Biochemist: The target is a 5-hydroxyisourate hydrolase from Actinomycetes: MTDSLVDSPRLAAIAGPTTSLTTHILDLALGRPAVGVEIRLERHDPPDWSLVCTGVTGSDGRITTWSAPVGPGTYRLVADSGAYFEATSRPTFYPEITIQIRLESLPHYHVPILLSPYSYSTYLGS

The starting binder is a nanobody, numbered sequentially along its chain: QVQLVESGGGLVQAGGSLRLSCAASGRTSRIDLMAWFRQAPGKEREFVAAVSAGMTKYYADSVKGRFTISRDNAKNTVFLQMNSLKPEDTAVYYCAAFAWDDDDGGNLIDFYWGQGTQVTVSS

How does it sit?

Structural biologist: It has no reliable placement on the target. Every structure and outcome here, including any judgment of binding, comes from computation rather than measurement.

Biochemist: The first trial is F111R, in the binder's CDR3. What happens?

Structural biologist: Phe111 has no dependable contacts to begin with. The variant scores below the starting design. Its placement is uncertain too, so contacts can't explain why.

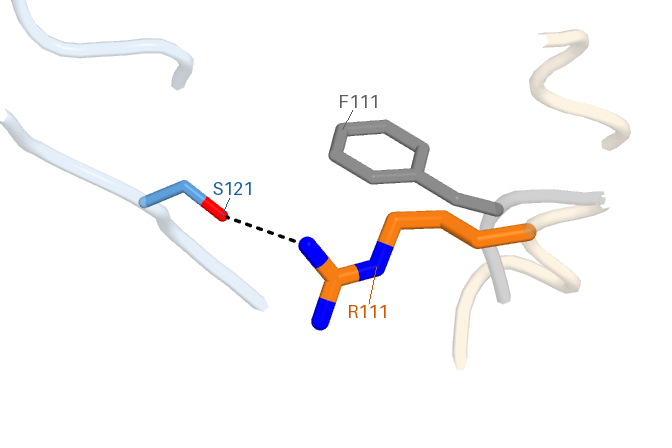
F111R near the target's Ser121, with the old binder overlaid on the new pose, the old side chain gray, the new one orange and target residues blue. In every panel, a dashed line is a polar contact in that particular model; the text goes by what most predictions agree on, which may be fewer bonds.

Biochemist: And F98L, in the same loop?

Structural biologist: Phe98 likewise has no known partner yet. Leucine makes a poorer predicted binder, again with no settled pose to interpret.

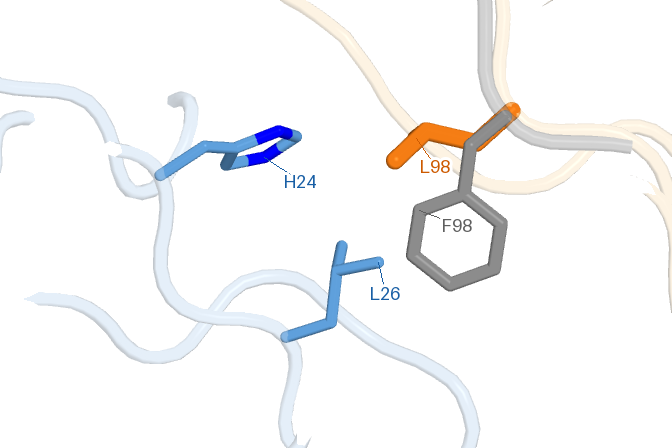
F98L with the target's His24 and Leu26.

Biochemist: What about S52V, in CDR2?

Structural biologist: Ser52's contacts are also undefined. This swap scores above the start and becomes the best design so far. A credible pose appears, with Val52 against the target's Tyr123. A small nonpolar side chain probably suits that ring better than a hydroxyl does.

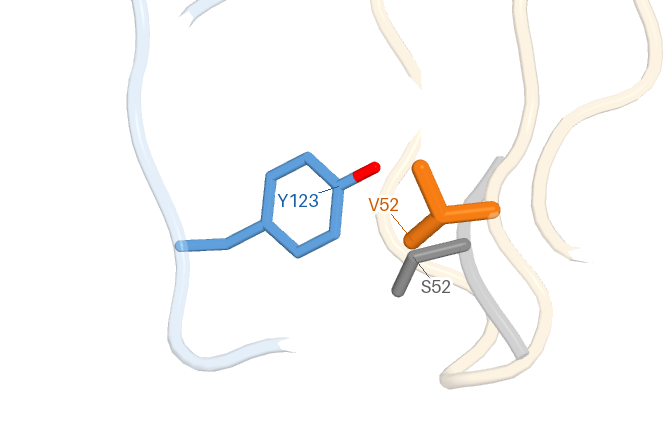
S52V with the target's Tyr123.

Biochemist: With Val52 in place, how does F98A fare?

Structural biologist: Phe98 now rests on the target's His24 and Leu26. Alanine scores far below the best design so far. The pose becomes unreliable, likely because a methyl group can't cover the strand surface that the ring did.

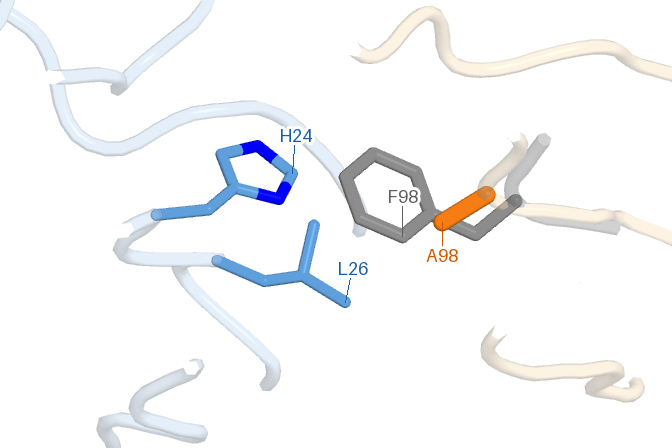
F98A with the target's His24 and Leu26.

Biochemist: Next comes I109Q, in CDR3.

Structural biologist: Ile109 only grazes the target's Asp60. The swap scores about level and isn't kept. Glutamine brushes the target's Pro33 instead, so neither side chain seems to contribute much.

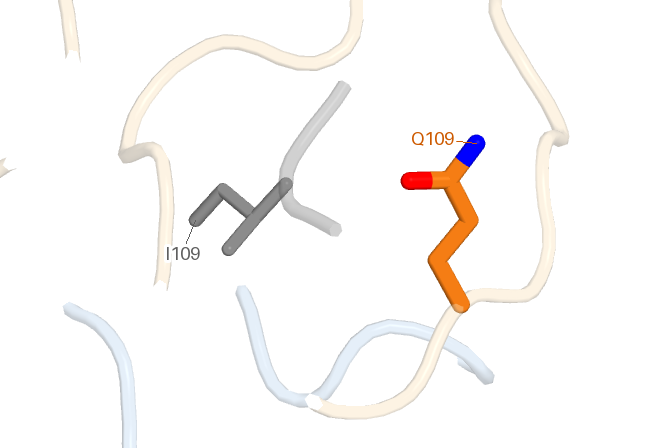
I109Q, with the old binder overlaid on the new pose and no target residue near enough to draw.

Biochemist: What does V52F do?

Structural biologist: Val52 leans on the target's Tyr123. Phenylalanine gives a far poorer predicted binder. No trustworthy pose remains, which suggests the ring is too bulky here.

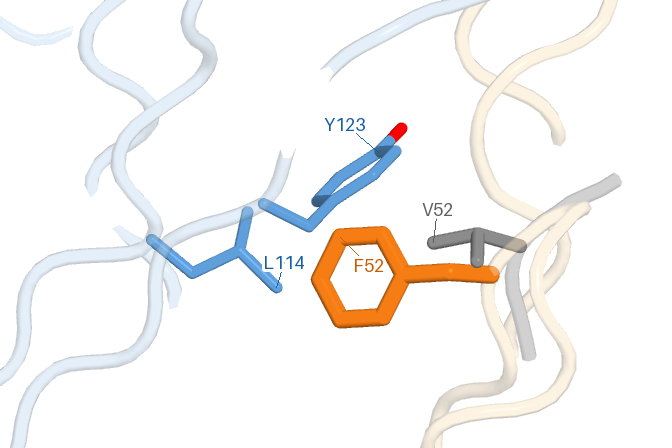
V52F with the target's Leu114 and Tyr123.

Biochemist: And F98E?

Structural biologist: It replaces the ring lying over the target's His24 and Leu26, and scores far below the best design so far. The placement turns uncertain. Burying a charge beside leucine is probably costly, and with leucine and alanine also falling short, this position appears to want an aromatic ring.

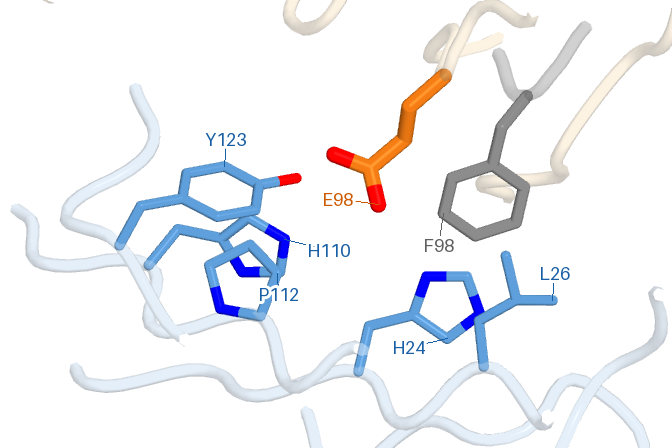
F98E with the target's His24, Leu26, His110, Pro112 and Tyr123.

Biochemist: How about Y58W, in CDR2?

Structural biologist: Tyr58 touches the target's Leu114 and Ser121. Tryptophan makes a better predicted binder and is carried forward. It keeps those partners, reaches the target's Tyr123 and hydrogen-bonds to Ser121, although the binder's Phe37 leaves the target's Leu28. Fuller coverage of this patch may explain the gain.

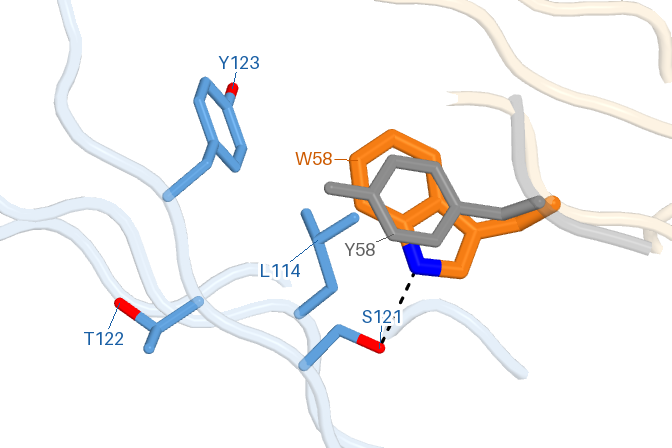
Y58W with the target's Leu114, Ser121, Thr122 and Tyr123.

Biochemist: Then L33I, in CDR1?

Structural biologist: Leu33 sits against the target's Leu114. Its isomer scores below the best design so far. Ile33 still touches Leu114, so the contacts don't explain the drop; branching nearer the backbone may fit less well.

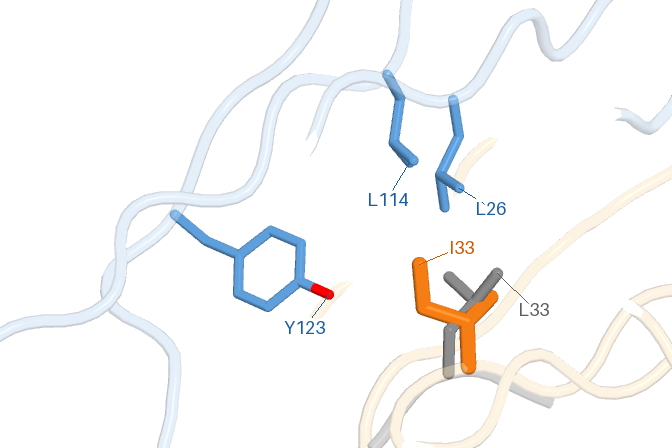
L33I with the target's Leu26, Leu114 and Tyr123.

Biochemist: What comes of D103T, in CDR3?

Structural biologist: Asp103 makes no lasting contact with the target. The prediction is essentially unchanged, and aspartate stays. Threonine finds no steady partner either, and the binder's Trp100 loses touch with the target's His24 at no evident cost.

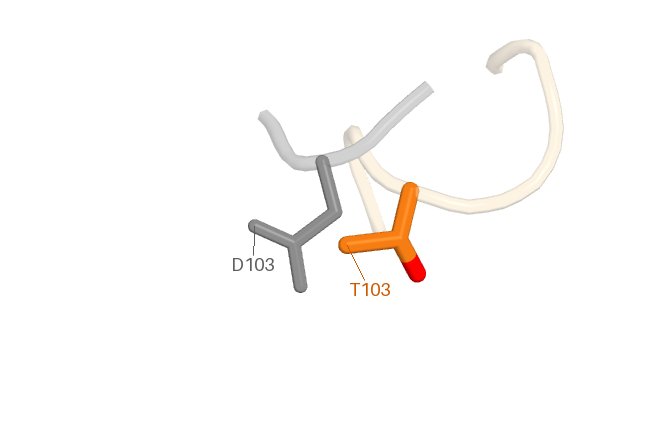
D103T, with the old binder overlaid on the new pose and no target residue near enough to draw.

Biochemist: And I109W?

Structural biologist: In the best design so far, Ile109 lies against the target's Arg62. Tryptophan yields a far better predicted binder and is kept. It also rests on Arg62, while the pose shifts and the binder's Trp100 leaves the target's His24. A broad indole can stack against arginine's charged group, a plausible advantage over isoleucine or glutamine, though the shift may matter too.

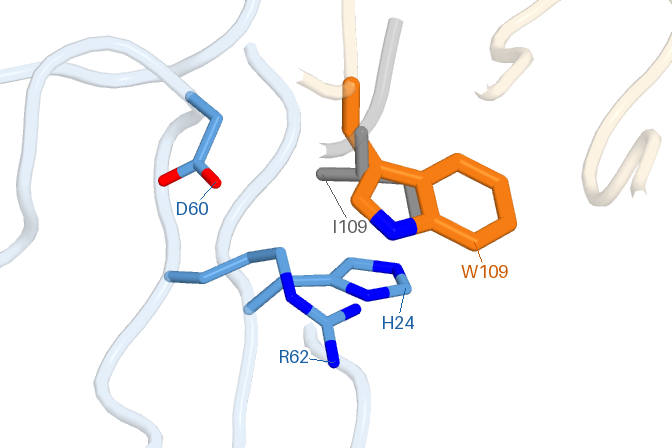
I109W with the target's His24, Asp60 and Arg62.

Biochemist: Building on Trp109, what does F111M do?

Structural biologist: Phe111 now covers the target's Leu26, Gly31, Arg32 and Pro33. Methionine scores far below that design. It holds Leu26 and Gly31 but loses Arg32 and Pro33, even as the binder's Arg45 gains a hydrogen bond to the target's Leu30 backbone. A flexible chain apparently can't replace the flat ring.

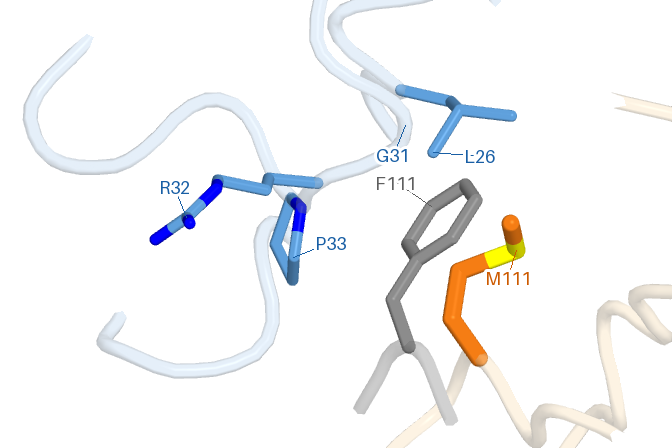
F111M with the target's Leu26, Gly31, Arg32 and Pro33.

Biochemist: And F111Y?

Structural biologist: That adds a hydroxyl to the ring on the same patch. The result is a far poorer predicted binder. Tyr111 loses the target's Gly31, the pose moves, and the binder's Leu108 comes off the target's Asp60. I infer a close fit with little room for an extra polar group.

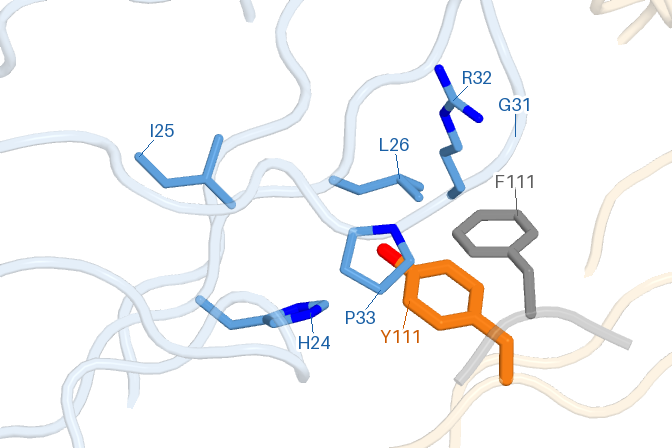
F111Y with the target's His24, Ile25, Leu26, Gly31, Arg32 and Pro33.

Biochemist: How does V52L turn out?

Structural biologist: Val52 still meets the target's Tyr123. Leucine scores far below the best design so far. It touches Tyr123 too, but the binder's Trp58 no longer does. As with phenylalanine, extra bulk probably crowds the site.

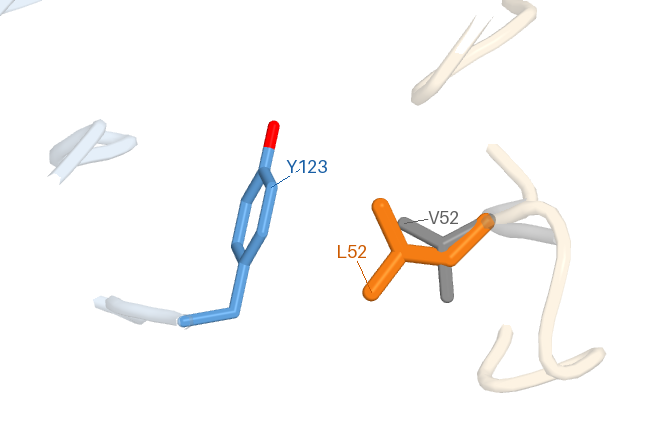
V52L with the target's Tyr123, the old binder overlaid on the new pose.

Biochemist: What about W58N?

Structural biologist: Trp58 spans the target's Leu114, Ser121 and Tyr123, hydrogen-bonding to the serine. Asparagine makes a poorer predicted binder. It gives up all of those and touches the target's Leu28, while the binder's Leu108 leaves the target's Asp60. A small amide presumably can't cover this largely nonpolar patch.

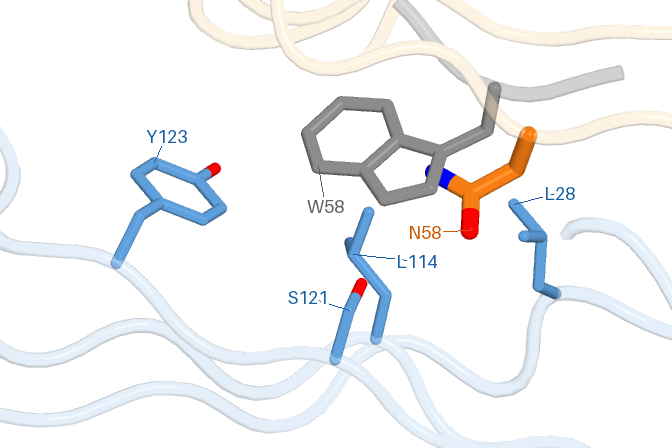
W58N with the target's Leu28, Leu114, Ser121 and Tyr123.

Biochemist: And D32E, in CDR1?

Structural biologist: Asp32 hydrogen-bonds to the target's His24. The longer acid scores below the best design so far. Yet Glu32 keeps that bond, presses against His24 and adds a bond to the target's His110. The contacts don't account for the decline, though holding a more flexible chain still may carry a cost.

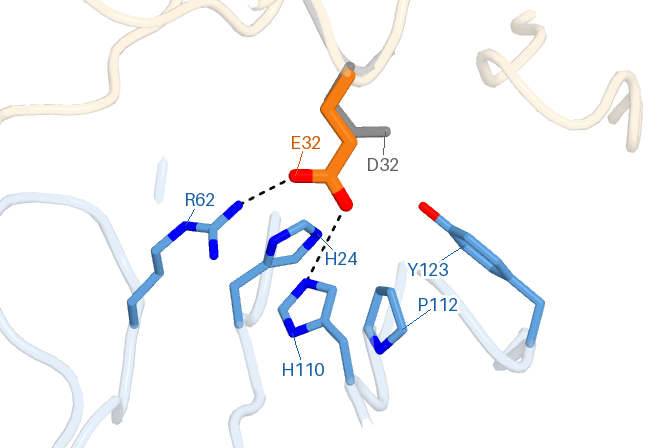
D32E with the target's His24, Arg62, His110, Pro112 and Tyr123.

Biochemist: What happens with L33K?

Structural biologist: Leu33 now nestles against the target's Leu26 and Leu114. With lysine, the design is a far poorer predicted binder. It has no dependable pose, likely because a charge is unwelcome between leucines.

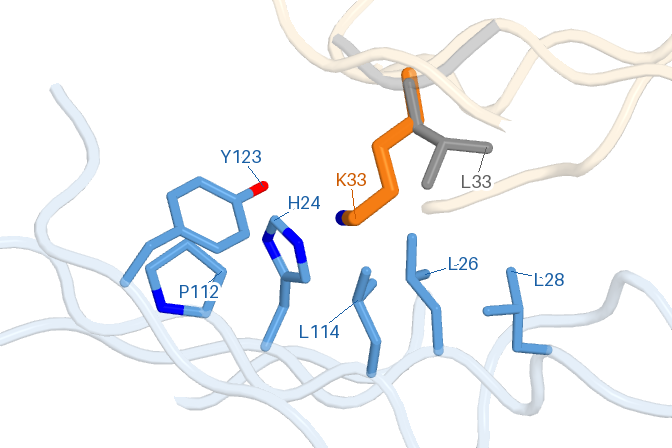
L33K overlaid on the earlier design's pose, with the target's His24, Leu26, Leu28, Pro112, Leu114 and Tyr123.

Biochemist: And W58F?

Structural biologist: Trp58 has its hydrogen bond to the target's Ser121 and its packing on Leu114, Ser121 and Tyr123. Phenylalanine scores above the best design so far and is kept. It retains the packing without the bond, so that bond looks dispensable. Considering tyrosine and asparagine too, a compact, nonpolar ring seems to fit best.

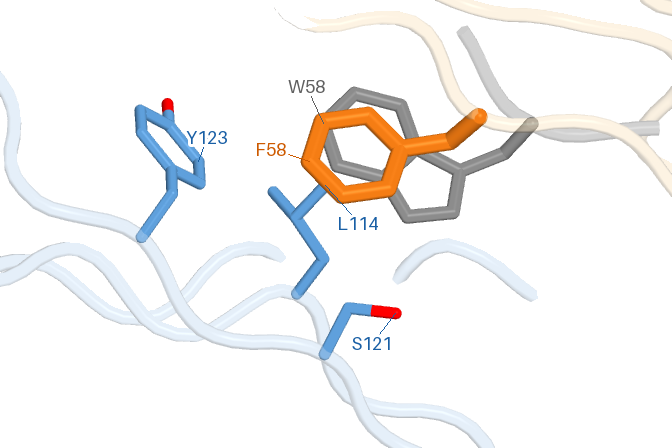
W58F with the target's Leu114, Ser121 and Tyr123.

Biochemist: Where does that leave the design?

Structural biologist: The overall best carries S52V, Y58F and I109W. It is a far better predicted binder than the start, with a confidently modelled interface: QVQLVESGGGLVQAGGSLRLSCAASGRTSRIDLMAWFRQAPGKEREFVAAVVAGMTKFYADSVKGRFTISRDNAKNTVFLQMNSLKPEDTAVYYCAAFAWDDDDGGNLWDFYWGQGTQVTVSS

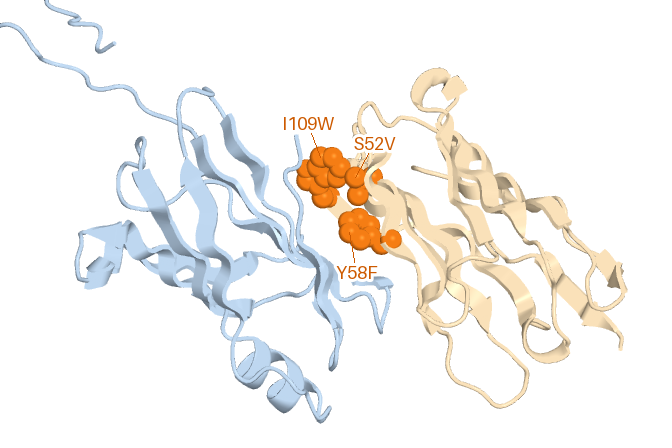
The final complex, with the target pale blue, the binder pale orange and side chains that differ from the start as orange spheres.

Biochemist: So what does this target want from a binder?

Structural biologist: The predictions favor closely fitted nonpolar side chains on its strands and neighboring loops. In CDR3, that means Phe98 on the target's His24 and Leu26, Trp109 on its Arg62, and Phe111 across its Leu26 and Gly31 to Pro33. In CDR2, they favor a small Val52 on the target's Tyr123 and Phe58 over its Leu114, Ser121 and Tyr123. In CDR1, Leu33 bridges the target's Leu26 and Leu114, and the short Asp32 hydrogen-bonds to its His24.

The binder's framework residues Phe37, Arg45, Phe47 and Trp113 meet the target's loop from Leu28 to Gly31, though no swap tests them.

The predictions argue against charges at binder positions 33, 98 and 111, extra bulk at 52, losing the ring at 58, 98 or 111, and adding a hydroxyl at 111. Extra hydrogen bonds don't guarantee a better predicted binder here; shape seems to matter more.